# A minibinder against universal stress protein G

The starting design was a 69-residue minibinder that laid one strand alongside a strand of its target, bacterial universal stress protein G, and rested its helix on the neighbouring surface. All structures and binding effects described here were computed, not measured.

Target: MSLSLLNLTRQLDPLITRAHSGREFQGRQQDMFKTIAVPFDLAHADKQIRAIDTAADLAKLYGASLTLVGVTSNMPGSSAHNPKEFADKLVEYAKTQSARTGVTFETHSSVSHDIAIDLEKKLNEAVHEIGADLVVMASHVPGFRDYLFRSHASNLATHTDLSVMIVR

Starting binder: GPDDLDVELIVMRRPSPDRVEPEVVRLIVEDGVLSIEFRGERVSIVSSDPRRLRYEAAKAITEIIQAAQ

Predicted structure:
Amino acid sequence: MSLSLLNLTRQLDPLITRAHSGREFQGRQQDMFKTIAVPFDLAHADKQIRAIDTAADLAKLYGASLTLVGVTSNMPGSSAHNPKEFADKLVEYAKTQSARTGVTFETHSSVSHDIAIDLEKKLNEAVHEIGADLVVMASHVPGFRDYLFRSHASNLATHTDLSVMIVR
Amino acid sequence: GPDDLDVELIVMRRPSPDRVEPEVVRLIVEDGVLSIEFRGERVSIVSSDPRRLRYEAAKAITEIIQAAQ
Repeated sequence: MSLSLLNLTRQLDPLITRAHSGREFQGRQQDMFKTIAVPFDLAHADKQIRAIDTAADLAKLYGASLTLVGVTSNMPGSSAHNPKEFADKLVEYAKTQSARTGVTFETHSSVSHDIAIDLEKKLNEAVHEIGADLVVMASHVPGFRDYLFRSHASNLATHTDLSVMIVR
Repeated sequence: GPDDLDVELIVMRRPSPDRVEPEVVRLIVEDGVLSIEFRGERVSIVSSDPRRLRYEAAKAITEIIQAAQ
């Protein structure tokens, strides 16, 4: 027995209740999202396959573009000394995932002078540059969820149409 | 398992023209059950077909996001 929207809407607030008003689910899928950004930690790719698969499924469902977003450091003494090498590795990973999932992953790489301080800011800037209306990310990507909450609360972010999905 | 899902969906509510508030919905597909958690309430769907549960989850995600707009 499938979940009825009526049971859901009786227990949830009016945002959910509008879906009960007879709006056809299938007729609006391709217009939901146009651009999905995936903040991605290339050093821990194996821990993010569920997020990659989810993003690919949603891109197929919505007809949306997909972009992997990575941030690397060029600070002296850091493990990521070559931003071009990082960008090339991100592109190679995207090509592998595109072949595996059947959905094209674009890439966006940014350089940080101090990842411990500005990772979340760099990710937020990249998401805006891409024009993303949905973010899909793994739960271990540090700090970005909390950054988004702080940014909206402080009126620093103006993206009122951005939705975020954390895949655990 | 490979059909499991554990997602925290954050949508931006606009209760007035000058105010944006984040709202969190948790969706979990595990062991033949889809659970949707919102504001301390939980609803569940049970199915022996894991593809059905993932479809219901995707449908719910779409409807929640559309309702926030």

The binder's Asp6, Glu8 and Ile10 made backbone hydrogen bonds with the target's Arg168, Ile166 and Val164, respectively. Its helix covered the target's Phe25, Met32 and Phe33. Each trial altered the running best and was compared with it.

## The paired strand

Trial 1 changed the binder's Asp6 to Leu, which was predicted to weaken binding greatly. Asp6 had lain against the target's Arg168, and the variant had no reliable placement. Leucine can make the same backbone bonds, so the loss of negative charge beside the arginine may have mattered.

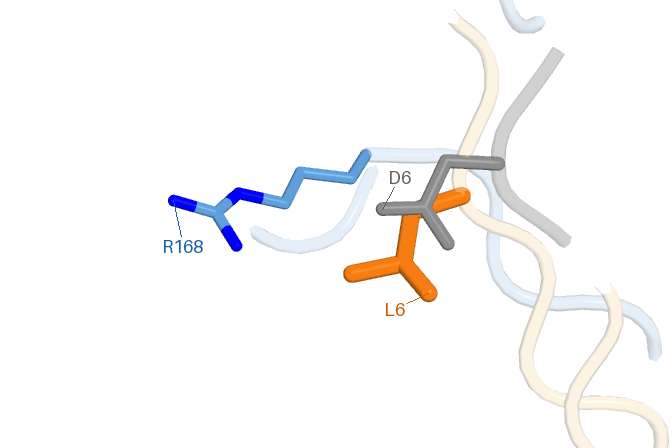
Asp6 to Leu beside the target's Arg168, with the old side chain gray, the new one orange and target residues blue. These views use one predicted model apiece and draw its polar contacts as dashes; the discussion ignores those that don't recur across predictions.

Trial 2, Glu8 to Gly in the same strand, was also predicted to be very harmful. Glu8 had formed salt bridges with the target's Arg145 and Arg168 and packed against Ile166. No convincing complex emerged, plausibly because glycine removed the charge pairing and loosened the strand.

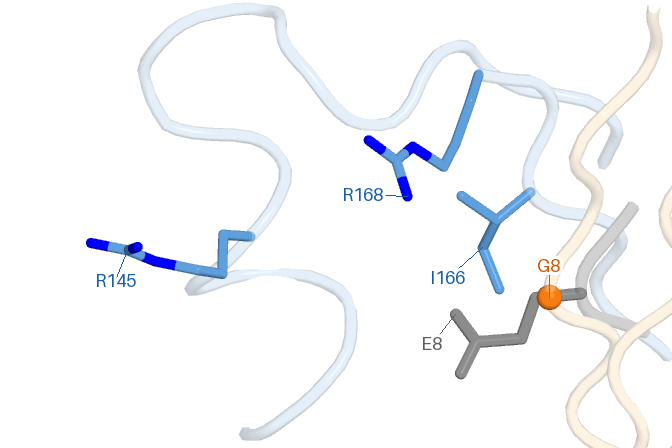
Glu8 to Gly, with the target's Arg145, Ile166 and Arg168.

## The helix and the surrounding sheet

In trial 3, Ala58 to His in the binder's helix was predicted to be harmless. Alanine had grazed the target's Phe25 and Leu61; histidine brushed Asp57, Leu58, Leu61 and Tyr62 without packing firmly. The binder's Asp4 lost its hydrogen bond to the target's Arg50. Ala58 stayed.

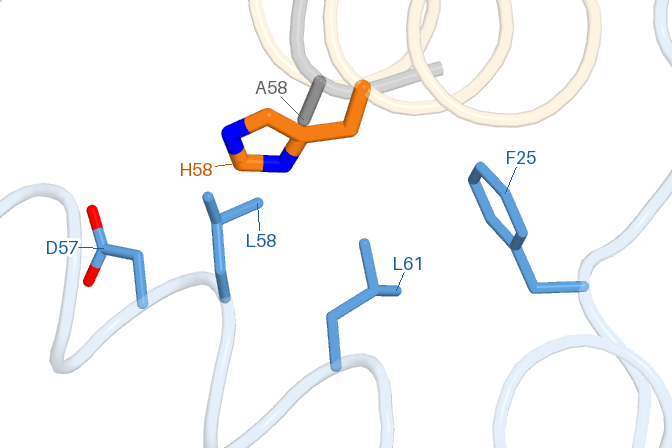
Ala58 to His, with the target's Phe25, Asp57, Leu58 and Leu61.

Trial 4 combined Phe38 to Tyr in the third strand with Ala68 to Leu in the helix, and the pair was predicted to strengthen binding. Phe38 had packed on the target's Leu12 and Ala68 had skimmed Leu15, yet neither replacement held a steady contact. The binder shifted, its Arg14, Val20 and Gln69 engaging the target's Asp161, His152 and Ser163 while its Val24 left Phe149. The repositioning may explain the gain, which could not be assigned to either change alone. Both entered the running best.

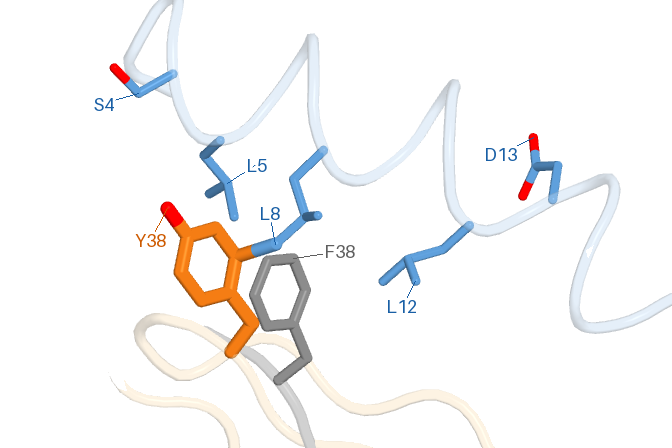
Phe38 to Tyr, with the target's Ser4, Leu5, Leu8, Leu12 and Asp13.

Arg13 to Tyr, in the binder's first strand, left predicted binding about the same in trial 5. Arginine had no stable partner in the running best, and tyrosine only brushed the target's Asp13. As the binder moved, its Val24 regained the target's Phe149 but its Arg14 lost the salt bridge to Asp161, among other exchanges that perhaps cancelled out. Arg13 remained.

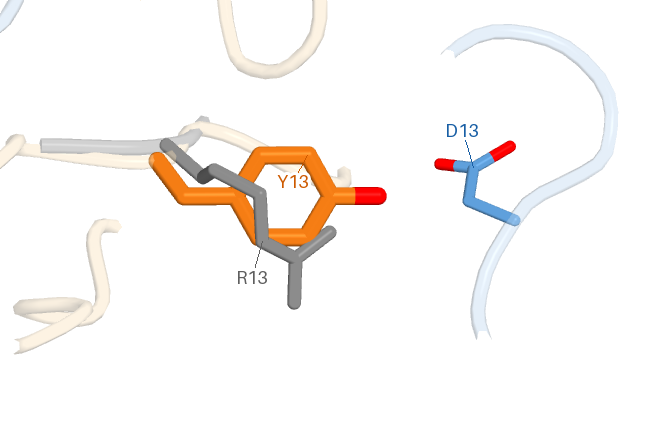
Arg13 to Tyr near the target's Asp13, with the old binder laid onto the new pose.

Trial 6 changed Glu41 to Gln in the fourth strand and was predicted to be harmless. Neither side chain touched the target consistently, so the charge seemed to matter little. The change was not kept.

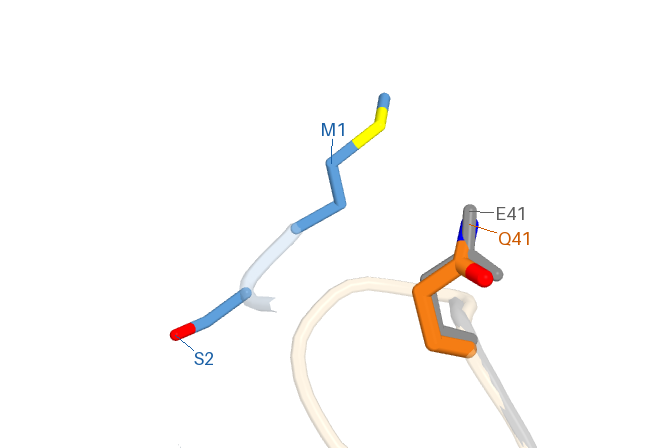
Glu41 to Gln near the target's Met1 and Ser2, with the old binder laid onto the new pose.

Trial 7 paired Glu8 to Arg with Arg54 to Gln in the helix, and binding was predicted to weaken sharply. Glu8 had bridged to the target's Arg145 and Arg168, and Arg54 to its Asp57; the variant could not be placed with confidence. Repulsion between the new arginine and the target's arginines was a likely cause, consistent with the sensitivity of position 8 in trial 2, although the two changes were not separated.

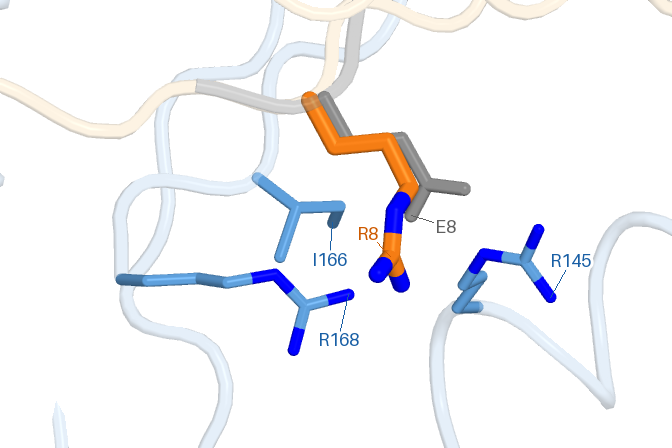
Glu8 to Arg, laid onto the earlier pose, with the target's Arg145, Ile166 and Arg168.

In trial 8, Arg39 to Tyr in a loop and Glu63 to Asp in the helix were together predicted to be harmless. Neither position held a steady target contact before or after. The binder's Val24 returned to the target's Phe149 without evident benefit, and both changes were dropped.

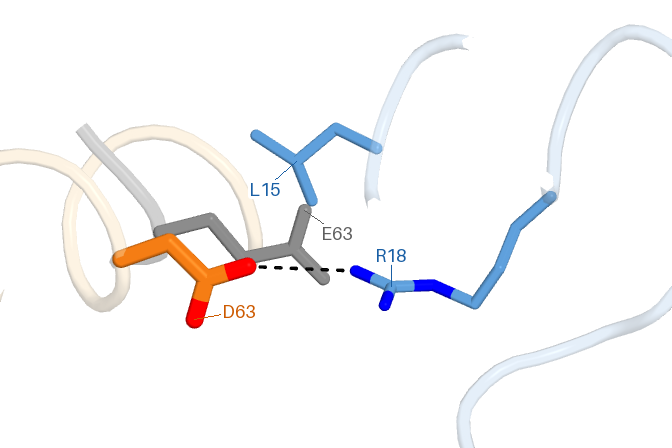
Glu63 to Asp, with the target's Leu15 and Arg18.

## The helix face and the third strand

Trial 9 changed the binder's Arg54 to Tyr, which was predicted to be helpful. The salt bridge to the target's Asp57 gave way to packing against Asp57 and Leu61. The binder shifted: its Asp4 paired with the target's Arg50, its Met12 moved from His152 to Leu148, and its Ala58 made a backbone hydrogen bond to Tyr62. Exposed salt bridges often contribute little, and a bulky, less polar side chain may have seated the helix better. Tyr54 was carried forward.

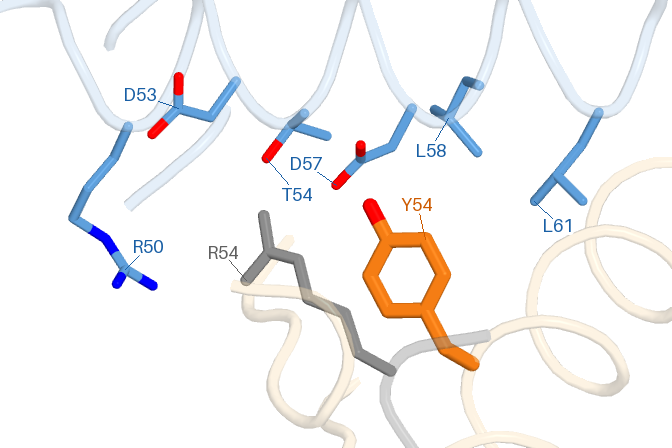
Arg54 to Tyr, with target residues including Asp57, Leu58 and Leu61.

Binding was predicted to weaken in trial 10, which changed Ile36 to Thr in the third strand. Isoleucine had lightly touched the target's Leu8, and threonine lightly touched Leu12. The binder moved and lost the contacts gained at its Asp4, Met12 and Ala58 in trial 9, though others formed. A smaller, polar side chain probably suited this leucine-rich surface less well. Ile36 stayed.

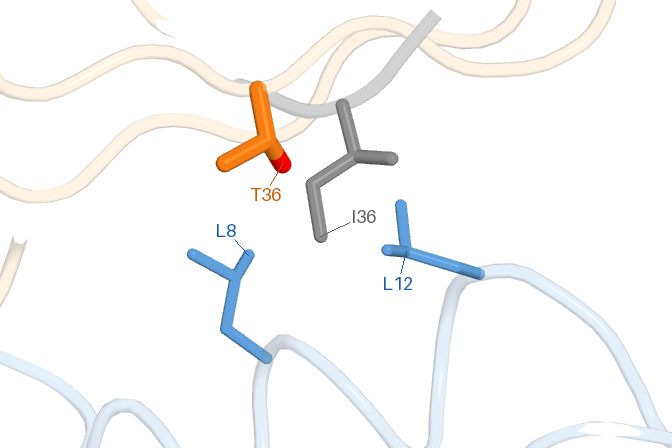
Ile36 to Thr, with the target's Leu8 and Leu12.

Trial 11, Thr62 to Gly in the binder's helix, was predicted to strengthen binding. Threonine had packed on the target's Met32; glycine instead made a backbone hydrogen bond to the target's Tyr62, as did the binder's Lys59. The binder's Tyr54 gained a hydrogen bond to the target's Asp57 and its Leu9 regained Met165, while the Asp4 salt bridge and the Met12 contact with Leu148 disappeared. Glycine usually destabilizes helices, but here it may have made room for the target's tyrosine to approach the backbone. This variant became the running best.

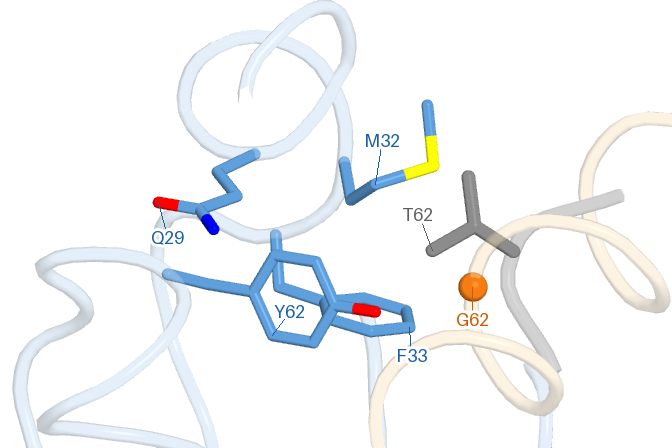
Thr62 to Gly, with the target's Gln29, Met32, Phe33 and Tyr62.

## The margins of the interface

Trial 12 changed Val43 to Lys in the fourth strand, with little effect on predicted binding. Lysine packed on the target's Thr9, which valine had only skimmed, while the binder's Ile10 lost its packing on Arg145. Val43 was retained.

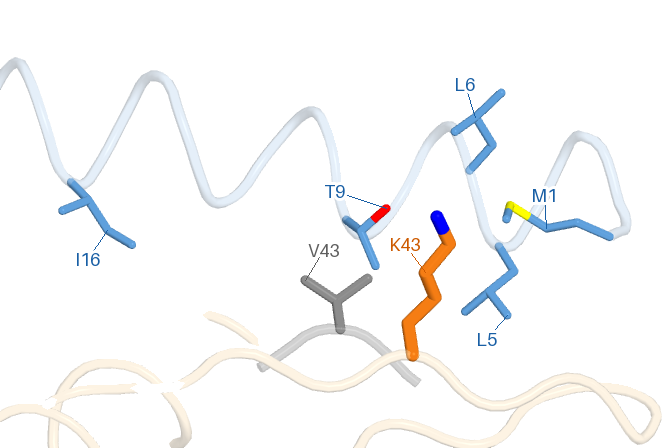
Val43 to Lys, with target residues including Leu5, Leu6 and Thr9.

Trial 13 repeated Arg13 to Tyr on the newer running best, where it was predicted to be harmful. Arginine again had no steady partner, and tyrosine grazed the target's Arg18 as the binder shifted and its Glu8 packed on Ile166. These contacts did not explain the decline, but the contrast with trial 5 suggested that the effect depended on the rest of the design. Arg13 stayed.

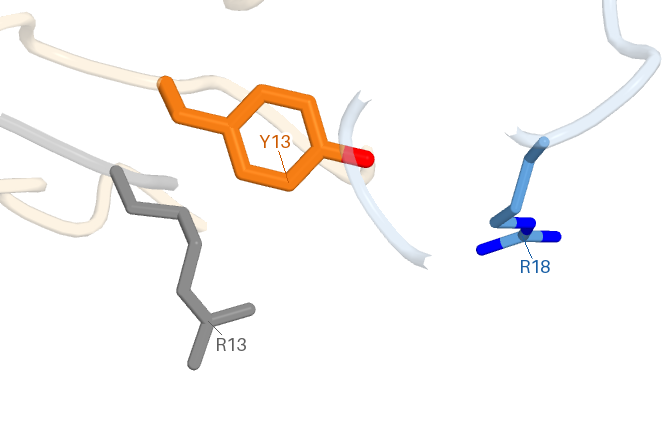
Arg13 to Tyr beside the target's Arg18.

Val43 to Ala, in trial 14, was predicted to be harmless. A faint contact with the target's Thr9 was replaced by packing on Leu8. With lysine also tolerated, this position appeared indifferent to size, and valine remained.

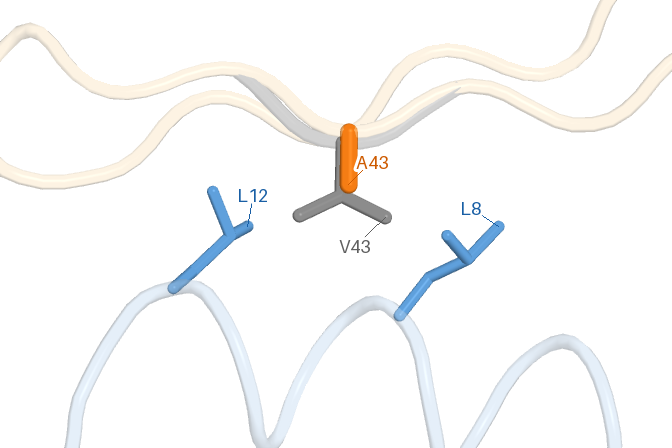
Val43 to Ala near the target's Leu8 and Leu12, with the old binder laid onto the new pose.

In trial 15, Glu63 to Ser in the helix left predicted binding essentially unchanged. Glutamate had by then formed a salt bridge with the target's Arg18, whereas serine only brushed the target's Tyr62. That bridge seemed dispensable, but the change was not adopted.

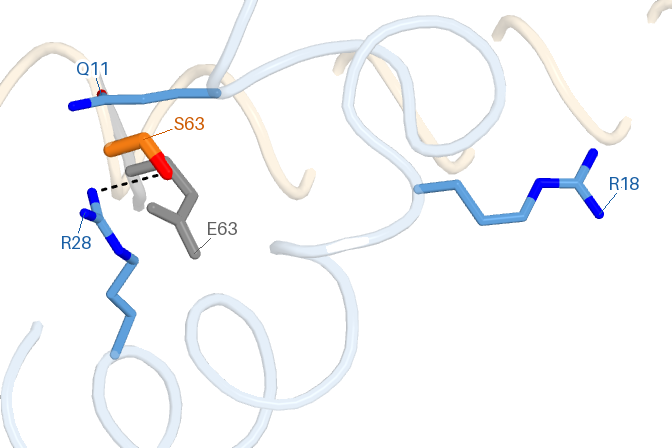
Glu63 to Ser, with the target's Gln11, Arg18 and Arg28.

Trial 16 combined Val46 to Thr in the fourth strand with Tyr54 to Leu, a pair predicted to be harmless. Position 46 had no steady target contact either way. Leucine gave up tyrosine's hydrogen bond and packing with the target's Asp57 and merely grazed Arg50, while the binder's Leu9 left Met165. Tyrosine's particular contacts therefore appeared unnecessary, at least alongside Thr46. Neither change was kept.

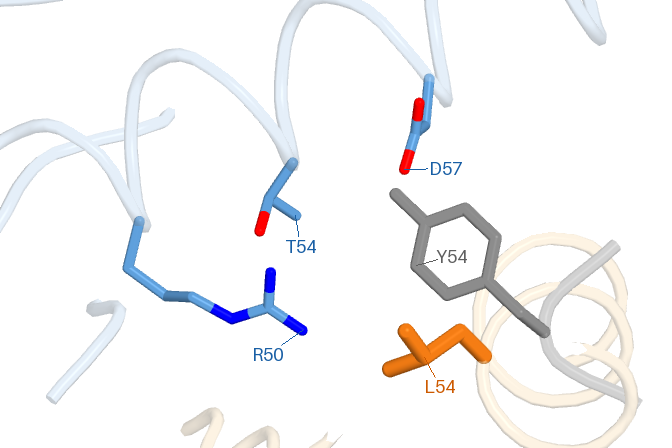
Tyr54 to Leu, with the target's Arg50, Thr54 and Asp57.

## The whole interface

The best design was that of trial 11, carrying Phe38 to Tyr, Arg54 to Tyr, Thr62 to Gly and Ala68 to Leu. It was predicted to bind far more strongly than the start, with a confidently modelled interface.

Final binder: GPDDLDVELIVMRRPSPDRVEPEVVRLIVEDGVLSIEYRGERVSIVSSDPRRLYYEAAKAIGEIIQALQ

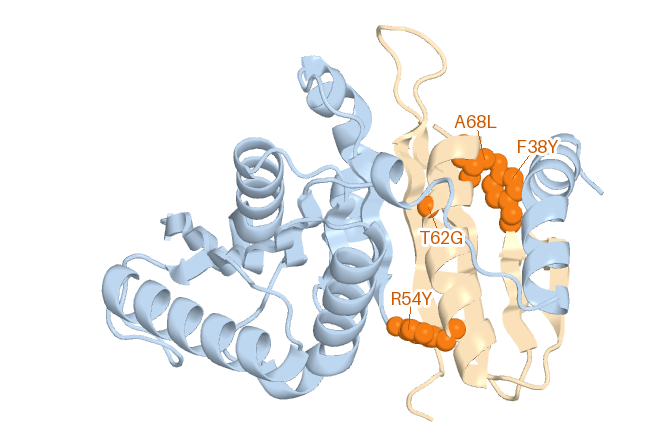
The final complex, with the target pale blue, the binder pale orange and side chains that differ from the start as orange spheres.

The predictions favored a binder strand paired with the target's Val164, Ile166 and Arg168, with acidic residues at binder positions 6 and 8 near the target's arginines. Nonpolar side chains lined this region: the binder's Val7, Leu9 and Ile61 met the target's Met165, and its Ile10, Pro22 and Val24 met Phe149, although none was varied. Against the target's first helix, the predictions favored hydrophobic Ile36, and Tyr38 when introduced with Leu68. In the binder's helix, they favored a bulky, largely nonpolar residue at 54 and glycine at 62, where the backbone met the target's Tyr62.

Binder positions 41, 43 and 63 tolerated the substitutions tried. The changes to avoid, by these predictions, were removing the acid at 6 or 8, making 36 small and polar and, in the final setting, placing tyrosine at 13.